Designing a nanobody against a tick pseudouridine synthase

A patch of protein surface that mixes greasy side chains with histidines, glutamates and exposed backbone poses an awkward chemical problem. A binder has to cover the nonpolar parts while compensating the polar groups for the water they lose. The site here, on a putative ribosomal pseudouridine synthase from ticks (Ixodoidea), was such a patch, assembled from strands, loops and helices.

The target sequence was: MEDNHGISERSICVLHLSPHFVVVDKPADVVINTQRPDEHPVTVETLLKRLHPELVDTGVHHSFRFCHRLDFSTSGVLCLALHKQSARSAQRAFHQRLAKKYYVAILEGHVRDDHVLVDSPIGEDKRPQHSHKMCTADKDYCVSPRGAQTRLLVLWRGLLKGRPATKVLLRPVTGRRHQLRVHCASLGHTIVGDFTYGEDASSRRMFLHACRLVLPTEVETLDVETPDPFAADFDAGSDYGQTVPTASLFEELEREDRWTKSA

The starting binder was a 115-residue nanobody: QVQLQESGGGLVQPGGSLRLSCAASGSLSSLPIVGWYRQPPGKQREWVATILRSGKTFYADSVKGRFAISRDNAKNTVYLQMNDLKPEDTAVYYCNALSRKGLSWGQGTQVTVSS

Here is the predicted structure of the unmutated complex.
């Protein structure tokens, strides 16, 4: 019925712009850059280049120095460096695990415990036709597992389109590919809208959003938040309890002493 | 290599105003991005405001609504108008500019907000 031509007219929100860094709110279902523009005509690169062409670094292949990545279907805070020194300082901060990343998500079902630690190692799925997937080390098809840790705090339990759902705040202590999606699936609570790990093709999007990045670099400390894009998704009358991230909840995720390990 | 020189700092009472200037040695219109940073006593240098060659402006949350960055290309100068100053605005204020050759910094100007 309605034409999808409006997708090519997507815009991107700039959350922070200093001479060192530009931080954007990445839309869901957009790759950050691509070598296949016929397959991905709209990317973070193309959107930002259109909005602020004066920021393009002609010395790099993809116009900007991407400091980290988000999955195609994940939305939220994405940091790009505007010059080489800034890029190196950000890369050092990520490598030294000085970055703190926080995500809001909606999971299928009701998570039992309010404070969950998931520390299953994550490796590549070696099964034929599964090369796009990651898996936990308990699977016999898992190749090259590496340590991974995710902290999960329940914000709210309710109904989403009449089905049990849990809104959570997630803190990936490590940064393995698809880590939050794999760890949530390993709990038996896949992220709503995750096709790869939850086979959910019917939701309006994957409900995973990077809501805050704290990045202390040698040149500038970033602490950037987005609005909560999931504040209104739960069914009316099922939305009692906390539904938005707050400063005290971010601090709670950094505590060492409250976590129930997943079995 | 562009050279930058700040001026306009000084001592001001809380609630007061100051205007800082950042004079560039070359053409300001060739600089895609100019910013102000500040370094409070004993703290890391922190970002304050940015102006693009297009005239678009961006501000740190702590100064939004109180500070205004502007540029005058004829005078090769970027300004920071600081209103409703608070003791926590006390810092050395630096301007910087990003060009194809990298980032250049000024020498800084002291702003002190105290009764």
């Amino acid at each position: 019925m309605e034409d999808n031509h409006g997708i090519s007219e997507r815009s991107i929100c700039v959350l922070h712009l200093s001479p060192h860094f530009v931080v954007v709110d990445k839309p869901a279902d957009v790759v950050i850059n691509t070598q296949r523009p016929d397959e991905h005509p709209v990317t973070v690169e193309t959107l930002l280049k259109r909005l602020h062409p004066e920021l393009v670094d002609t010395g790099v292949h993809h116009s900007f120095r991407f400091c980290h990545r988000l999955d195609f279907s994940t939305s939220g805070v994405l940091c790009l460096a505007l010059h080489k020194q800034s890029a190196r300082s950000a890369q050092r901060a990520f490598h030294q695990r000085l970055a703190k990343k926080y995500y809001v998500a909606i999971l299928e079902g009701h998570v039992r415990d309010d404070h969950v630690l998931v520390d299953s190692p994550i490796g590549e799925d070696k099964r034929p036709q599964h090369s796009h997937k990651m898996c936990t080390a308990d699977k016999d098809y898992c190749v090259s597992p590496r340590g991974a840790q995710t902290r999960l705090l329940v914000l709210w339990r309710g109904l989403l389109k009449g089905r049990p759902a849990t809104k959570v705040l997630l803190r990936p202590v490590t940064g393995r590919r698809h880590q939050l999606r794999v760890h949530c699936a390993s709990l038996g609570h896949t992220i709503v809208g995750d096709f790869t790990y939850g086979e959910d093709a019917s939701s309006r999007r994957m409900f995973l959003h990077a809501c805050r990045l704290v990045l202390p670099t040698e040149v500038e400390t970033l602490d950037v938040e987005t609005p909560d894009p999931f504040a209104a998704d739960f069914d009316a009358g099922s939305d009692y309890g906390q539904t938005v991230p707050t400063a005290s909840l971010f601090e709670e995720l950094e505590r060492e002493d409250r976590w129930t390990k997943s079995a | 290599q562009v050279q930058l020189q700040e001026s306009g700092g000084g001592l001001v009472q809380p609630g007061g105003s100051l205007r800082l200037s950042c004079a560039a040695s070359g053409s300001l219109s060739s600089l895609p991005i100019v910013g102000w940073y500040r370094q409070p006593p004993g703290k890391q240098r922190e970002w304050v405001a940015t102006i693009l060659r297009s005239g678009k402006t961006f501000y740190a949350d702590s100064v939004k609504g109180r500070f205004a960055i502007s540029r005058d290309n004829a005078k090769n100068t970027v300004y920071l108008q600081m209103n409703d100053l608070k003791p926590e605005d006390t810092a050395v204020y630096y301007c910087n500019a990003l060009s194809r050759k990298g980032l250049s910094w000024g020498q800084g100007t002291q702003v002190t907000v105290s009764s």

Residues are numbered sequentially along each chain, not by an antibody scheme. All structures and changes in binding came from computer predictions, and none was measured in the lab.

The first mutant combined L52F, N96D and L98I. In the starting nanobody, L52 of the CDR2 loop lay against target L17, H52 and E54, while in CDR3, N96 touched target P19 and L98 met target L82 and H83. After these mutations, the predicted interface was much less stable. No reliable binding pose emerged, so the loss could not be traced to any one change, and the starting design remained the current lead.

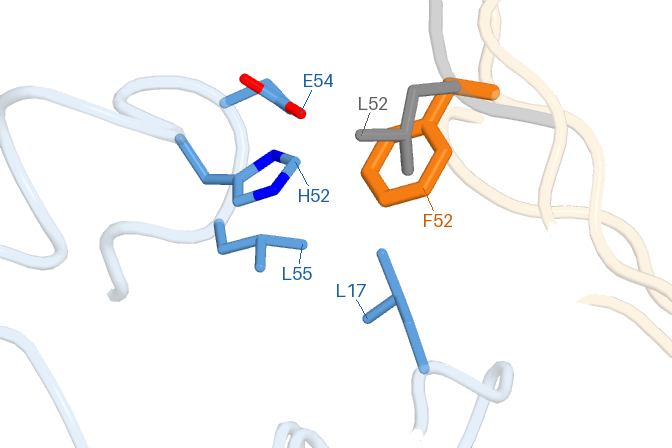
L52F is shown with the old side chain in gray, the new one in orange, and target L17, H52, E54 and L55 in blue. Only one of the repeated predictions is pictured each time, with dashes for its possible hydrogen bonds; the text counts only contacts that most of the models share.

The next mutant paired S29L, at a CDR1 position with no consistent target contact, with F58R, which replaced a ring resting on target V14, L17 and H52. The modelled complex was likely tighter than before, and this mutant became the current lead. Binder R58 still touched target V14 and L17 and added a hydrogen bond to the V14 backbone. Other contacts came and went, with binder N96 gaining a hydrogen bond to target H20. Since binder L29 found no steady partner, arginine's long stem and polar tip were the likelier explanation, though neither mutation was tested alone.

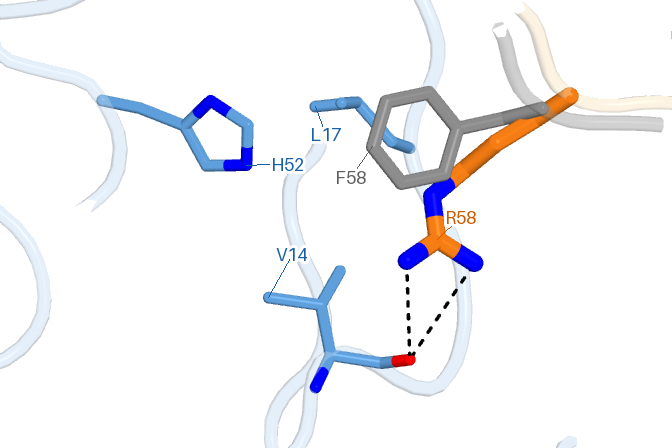
F58R is shown beside target V14, L17 and H52.

L52F, K56E and R58M followed. In the current lead, L52 touched target L17, K56 had no regular partner, and R58 bonded to the backbone of target V14. With these mutations in the sequence, affinity was expected to be lower. The nanobody adopted a different pose, in which its E56 formed a salt bridge with target R10, and its F52 and M58 met a patch including target R10 and V42. Those contacts apparently did not make up for the original arrangement.

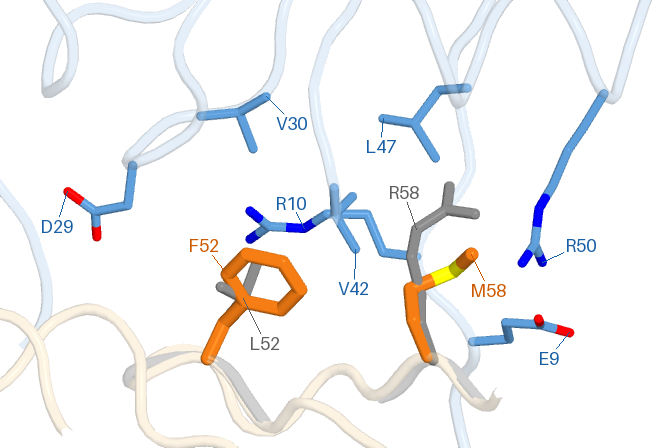
R58M and L52F are shown near target E9, R10, V30 and V42, with the old binder laid onto the new pose.

Another mutant joined G35Y to L52H. Binder G35 only grazed target P19, and L52 rested on target L17. Carrying both mutations, the nanobody was predicted to bind far more weakly than the current lead, and it could not be placed with confidence. Tyrosine may have needed room that was unavailable, or histidine may have been too polar a neighbor for the target's leucine.

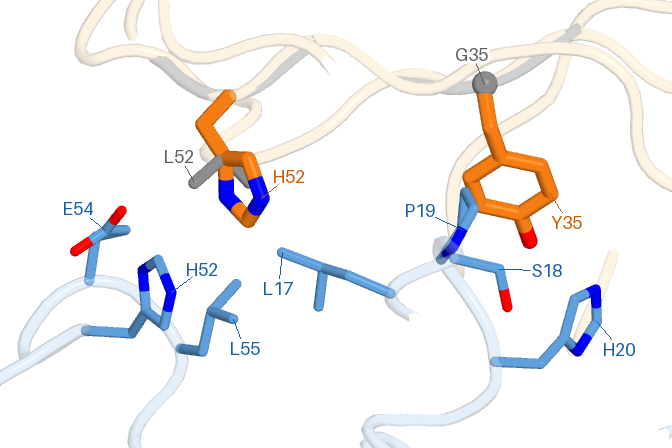
L52H and G35Y are overlaid on the earlier pose, near target L17, P19, H52 and E54.

P32I, on its own, replaced a CDR1 proline that leaned on target E54. The computed interface was much less stable than the current lead's, with no dependable pose. Proline restricts the backbone whereas isoleucine adds branched bulk, so the swap may have disturbed the loop in this particular sequence.

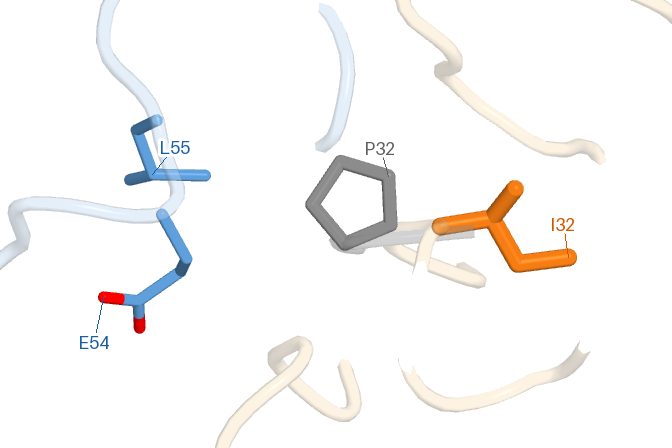
P32I is overlaid on the earlier pose beside target E54 and L55.

R53N and L98I changed an arginine that brushed target E54 and a leucine that lay on target H83. This complex was predicted to be far looser than that of the current lead. Binder N53 still brushed target E54, and I98 touched target L82 and H83, so the contacts did not explain the drop.

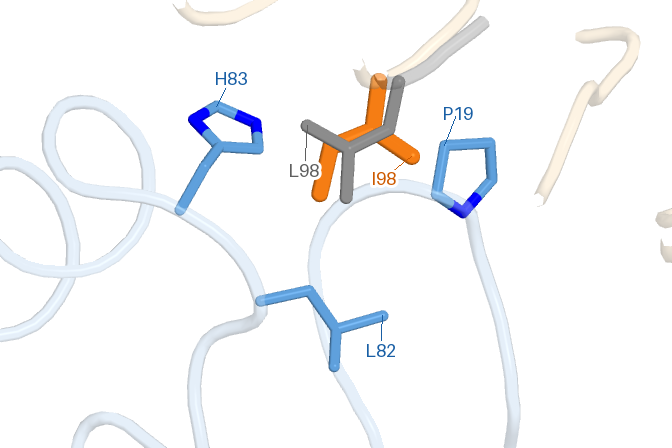
L98I is shown with target P19, L82 and H83.

T50Q altered a CDR2 threonine that both pressed against target L17 and hydrogen-bonded to its backbone. With glutamine there, expected affinity fell far below that of the current lead. No convincing pose was found. Threonine holds its hydroxyl close to the main chain, and the longer glutamine may have overshot the bonding partner.

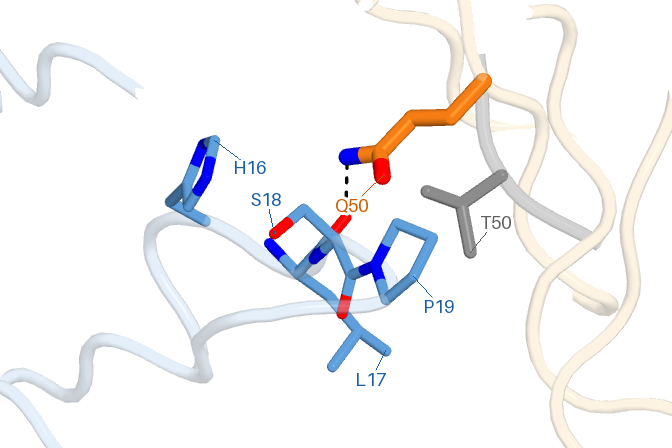
T50Q is shown against target H16, L17, S18 and P19.

P32I was then paired with R58Q, replacing the proline next to target E54 and the arginine on target V14 and L17. So modified, the nanobody was probably a much weaker binder than the current lead, according to the prediction. Its placement was uncertain, and because P32I alone had done similar damage, the glutamine's effect could not be separated out.

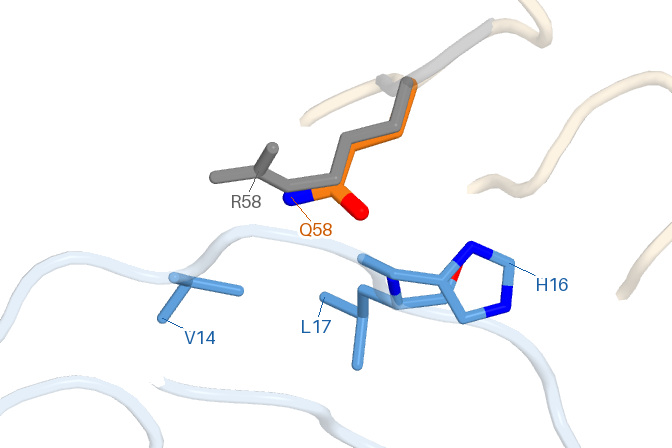
R58Q is overlaid on the earlier pose beside target V14, H16 and L17.

I33V trimmed a carbon from a CDR1 side chain that touched target L17, S18, P19 and L55. The modelled interface was about as stable as before, and the current lead was kept. Valine retained target L17 and P19, suggesting that isoleucine's extra reach mattered little.

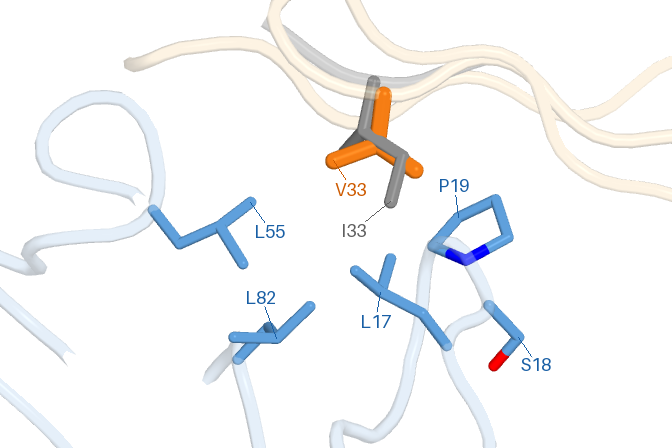
I33V is shown among target L17, S18, P19 and L55.

A further mutant combined P32I, I33V and G102D. Binder P32 sat on target E54, I33 on the patch around target P19, and G102 just reached target H83. The predicted complex was likely tighter than with the current lead, and all three mutations were carried forward. Binder I32 kept the contact with target E54, V33 met target S18 and P19, and D102 still only skimmed target H83. Nearby, the backbone of binder K101 gained a hydrogen bond to that histidine. The smaller valine may have made room for its new neighbor, or aspartate may have repositioned CDR3, but only the combination could be credited.

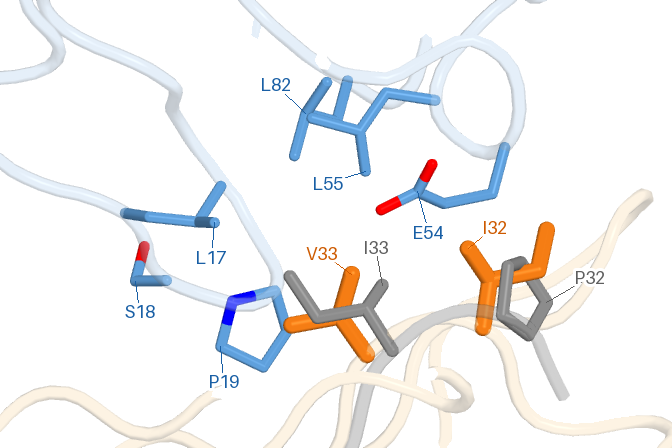
I33V and P32I are shown with target S18, P19, E54 and L55.

K56Y replaced a CDR2 lysine in glancing contact with target L51 and H52. Once tyrosine was in the sequence, predicted affinity was higher, making this mutant the current lead. The ring settled against target L17 and H52, while binder L52 regained target H52 and E54, and binder S54 hydrogen-bonded to target E54. A broad aromatic face probably covered the leucine and histidine better than a flexible, charged chain had.

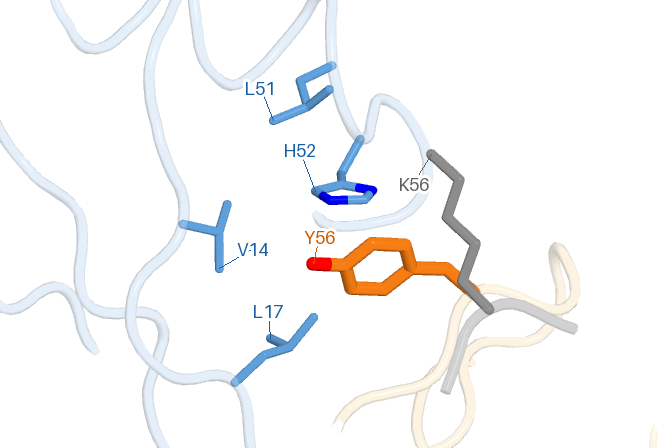
K56Y is shown beside target V14, L17, L51 and H52.

I32F and L98M changed the binder residues resting on target E54 and on target L82 and H83, respectively. Bearing this pair, the nanobody was expected to be a far weaker binder than the current lead. It had no trustworthy pose, and either the bulkier ring or the longer, more flexible methionine could have spoiled the fit.

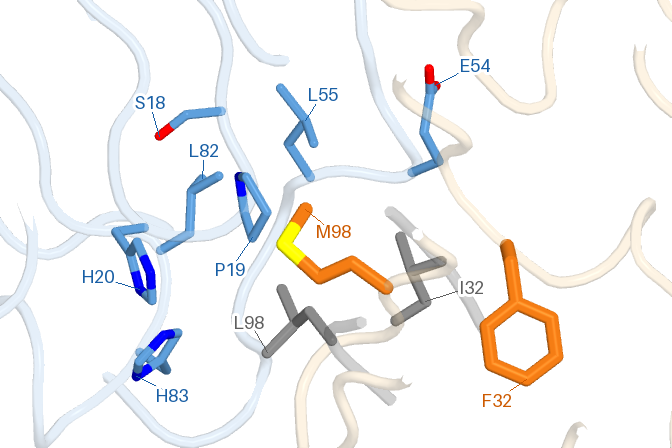
L98M and I32F are shown with target P19, E54, L82 and H83.

L52T, R58P and N96Y came together. Binder L52 touched target L17, H52 and E54, R58 by now bonded to the backbone of target V14 and L15, and N96 touched target P19 and bonded to H20. The computed interface was far less stable than the current lead's, with no clear pose. Proline could not have supplied arginine's hydrogen bonds, although the other mutations may also have contributed.

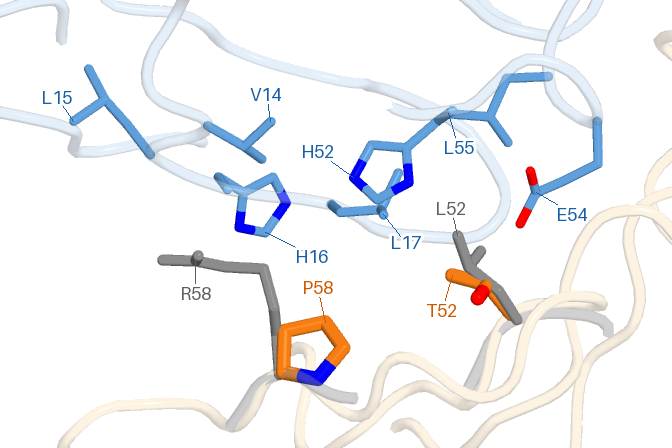
R58P and L52T are overlaid on the earlier pose near target V14, L15, L17 and H52.

T50W put tryptophan in place of the threonine bonded to the backbone of target L17. The resulting complex was predicted to be much looser than with the current lead, and its geometry was unresolved. As with glutamine, the likely lesson was that this position had little room for a larger side chain.

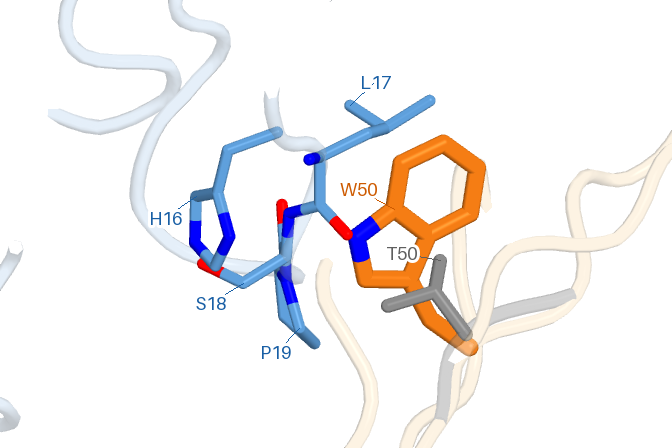
T50W is overlaid on the earlier pose beside target H16, L17, S18 and P19.

The best design therefore carried S29L, P32I, I33V, K56Y, F58R and G102D, and was predicted to bind far better than the starting nanobody. Its sequence was: QVQLQESGGGLVQPGGSLRLSCAASGSLLSLIVVGWYRQPPGKQREWVATILRSGYTRYADSVKGRFAISRDNAKNTVYLQMNDLKPEDTAVYYCNALSRKDLSWGQGTQVTVSS

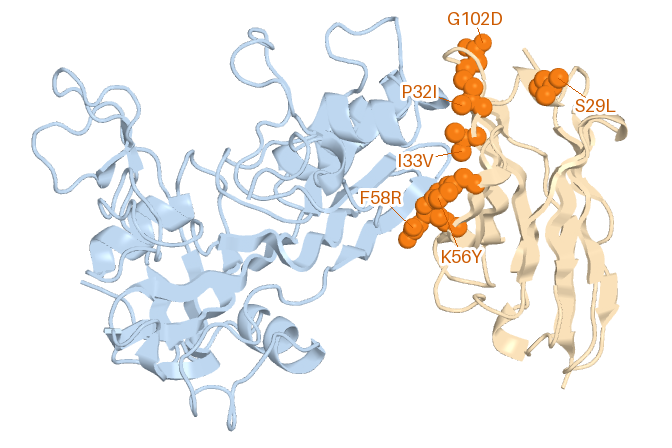
The final complex is shown with the target in pale blue, the binder in pale orange, and side chains that differ from the start as orange spheres.

Overall, the predictions favored a binder that covered the target's stretch from V14 to H20 while hydrogen-bonding to its backbone. On the nanobody, that meant a small threonine at 50, a long hydrogen-bond donor such as arginine at 58, and an aromatic ring at 56, alongside leucine at 52. Binder S54 and N96 supplied polar partners for target E54 and H20, and leucines 98 and 103 covered target H83. Framework residues Y37, Q44, R45 and W47 also made contacts but were never varied.

The predictions argued against larger side chains at binder position 50. Every mutant that altered binder L52, N96 or L98 also fared worse, though always in company with other mutations. Isoleucine at 32 was favored only together with binder V33 and D102, so those three were best treated as a set.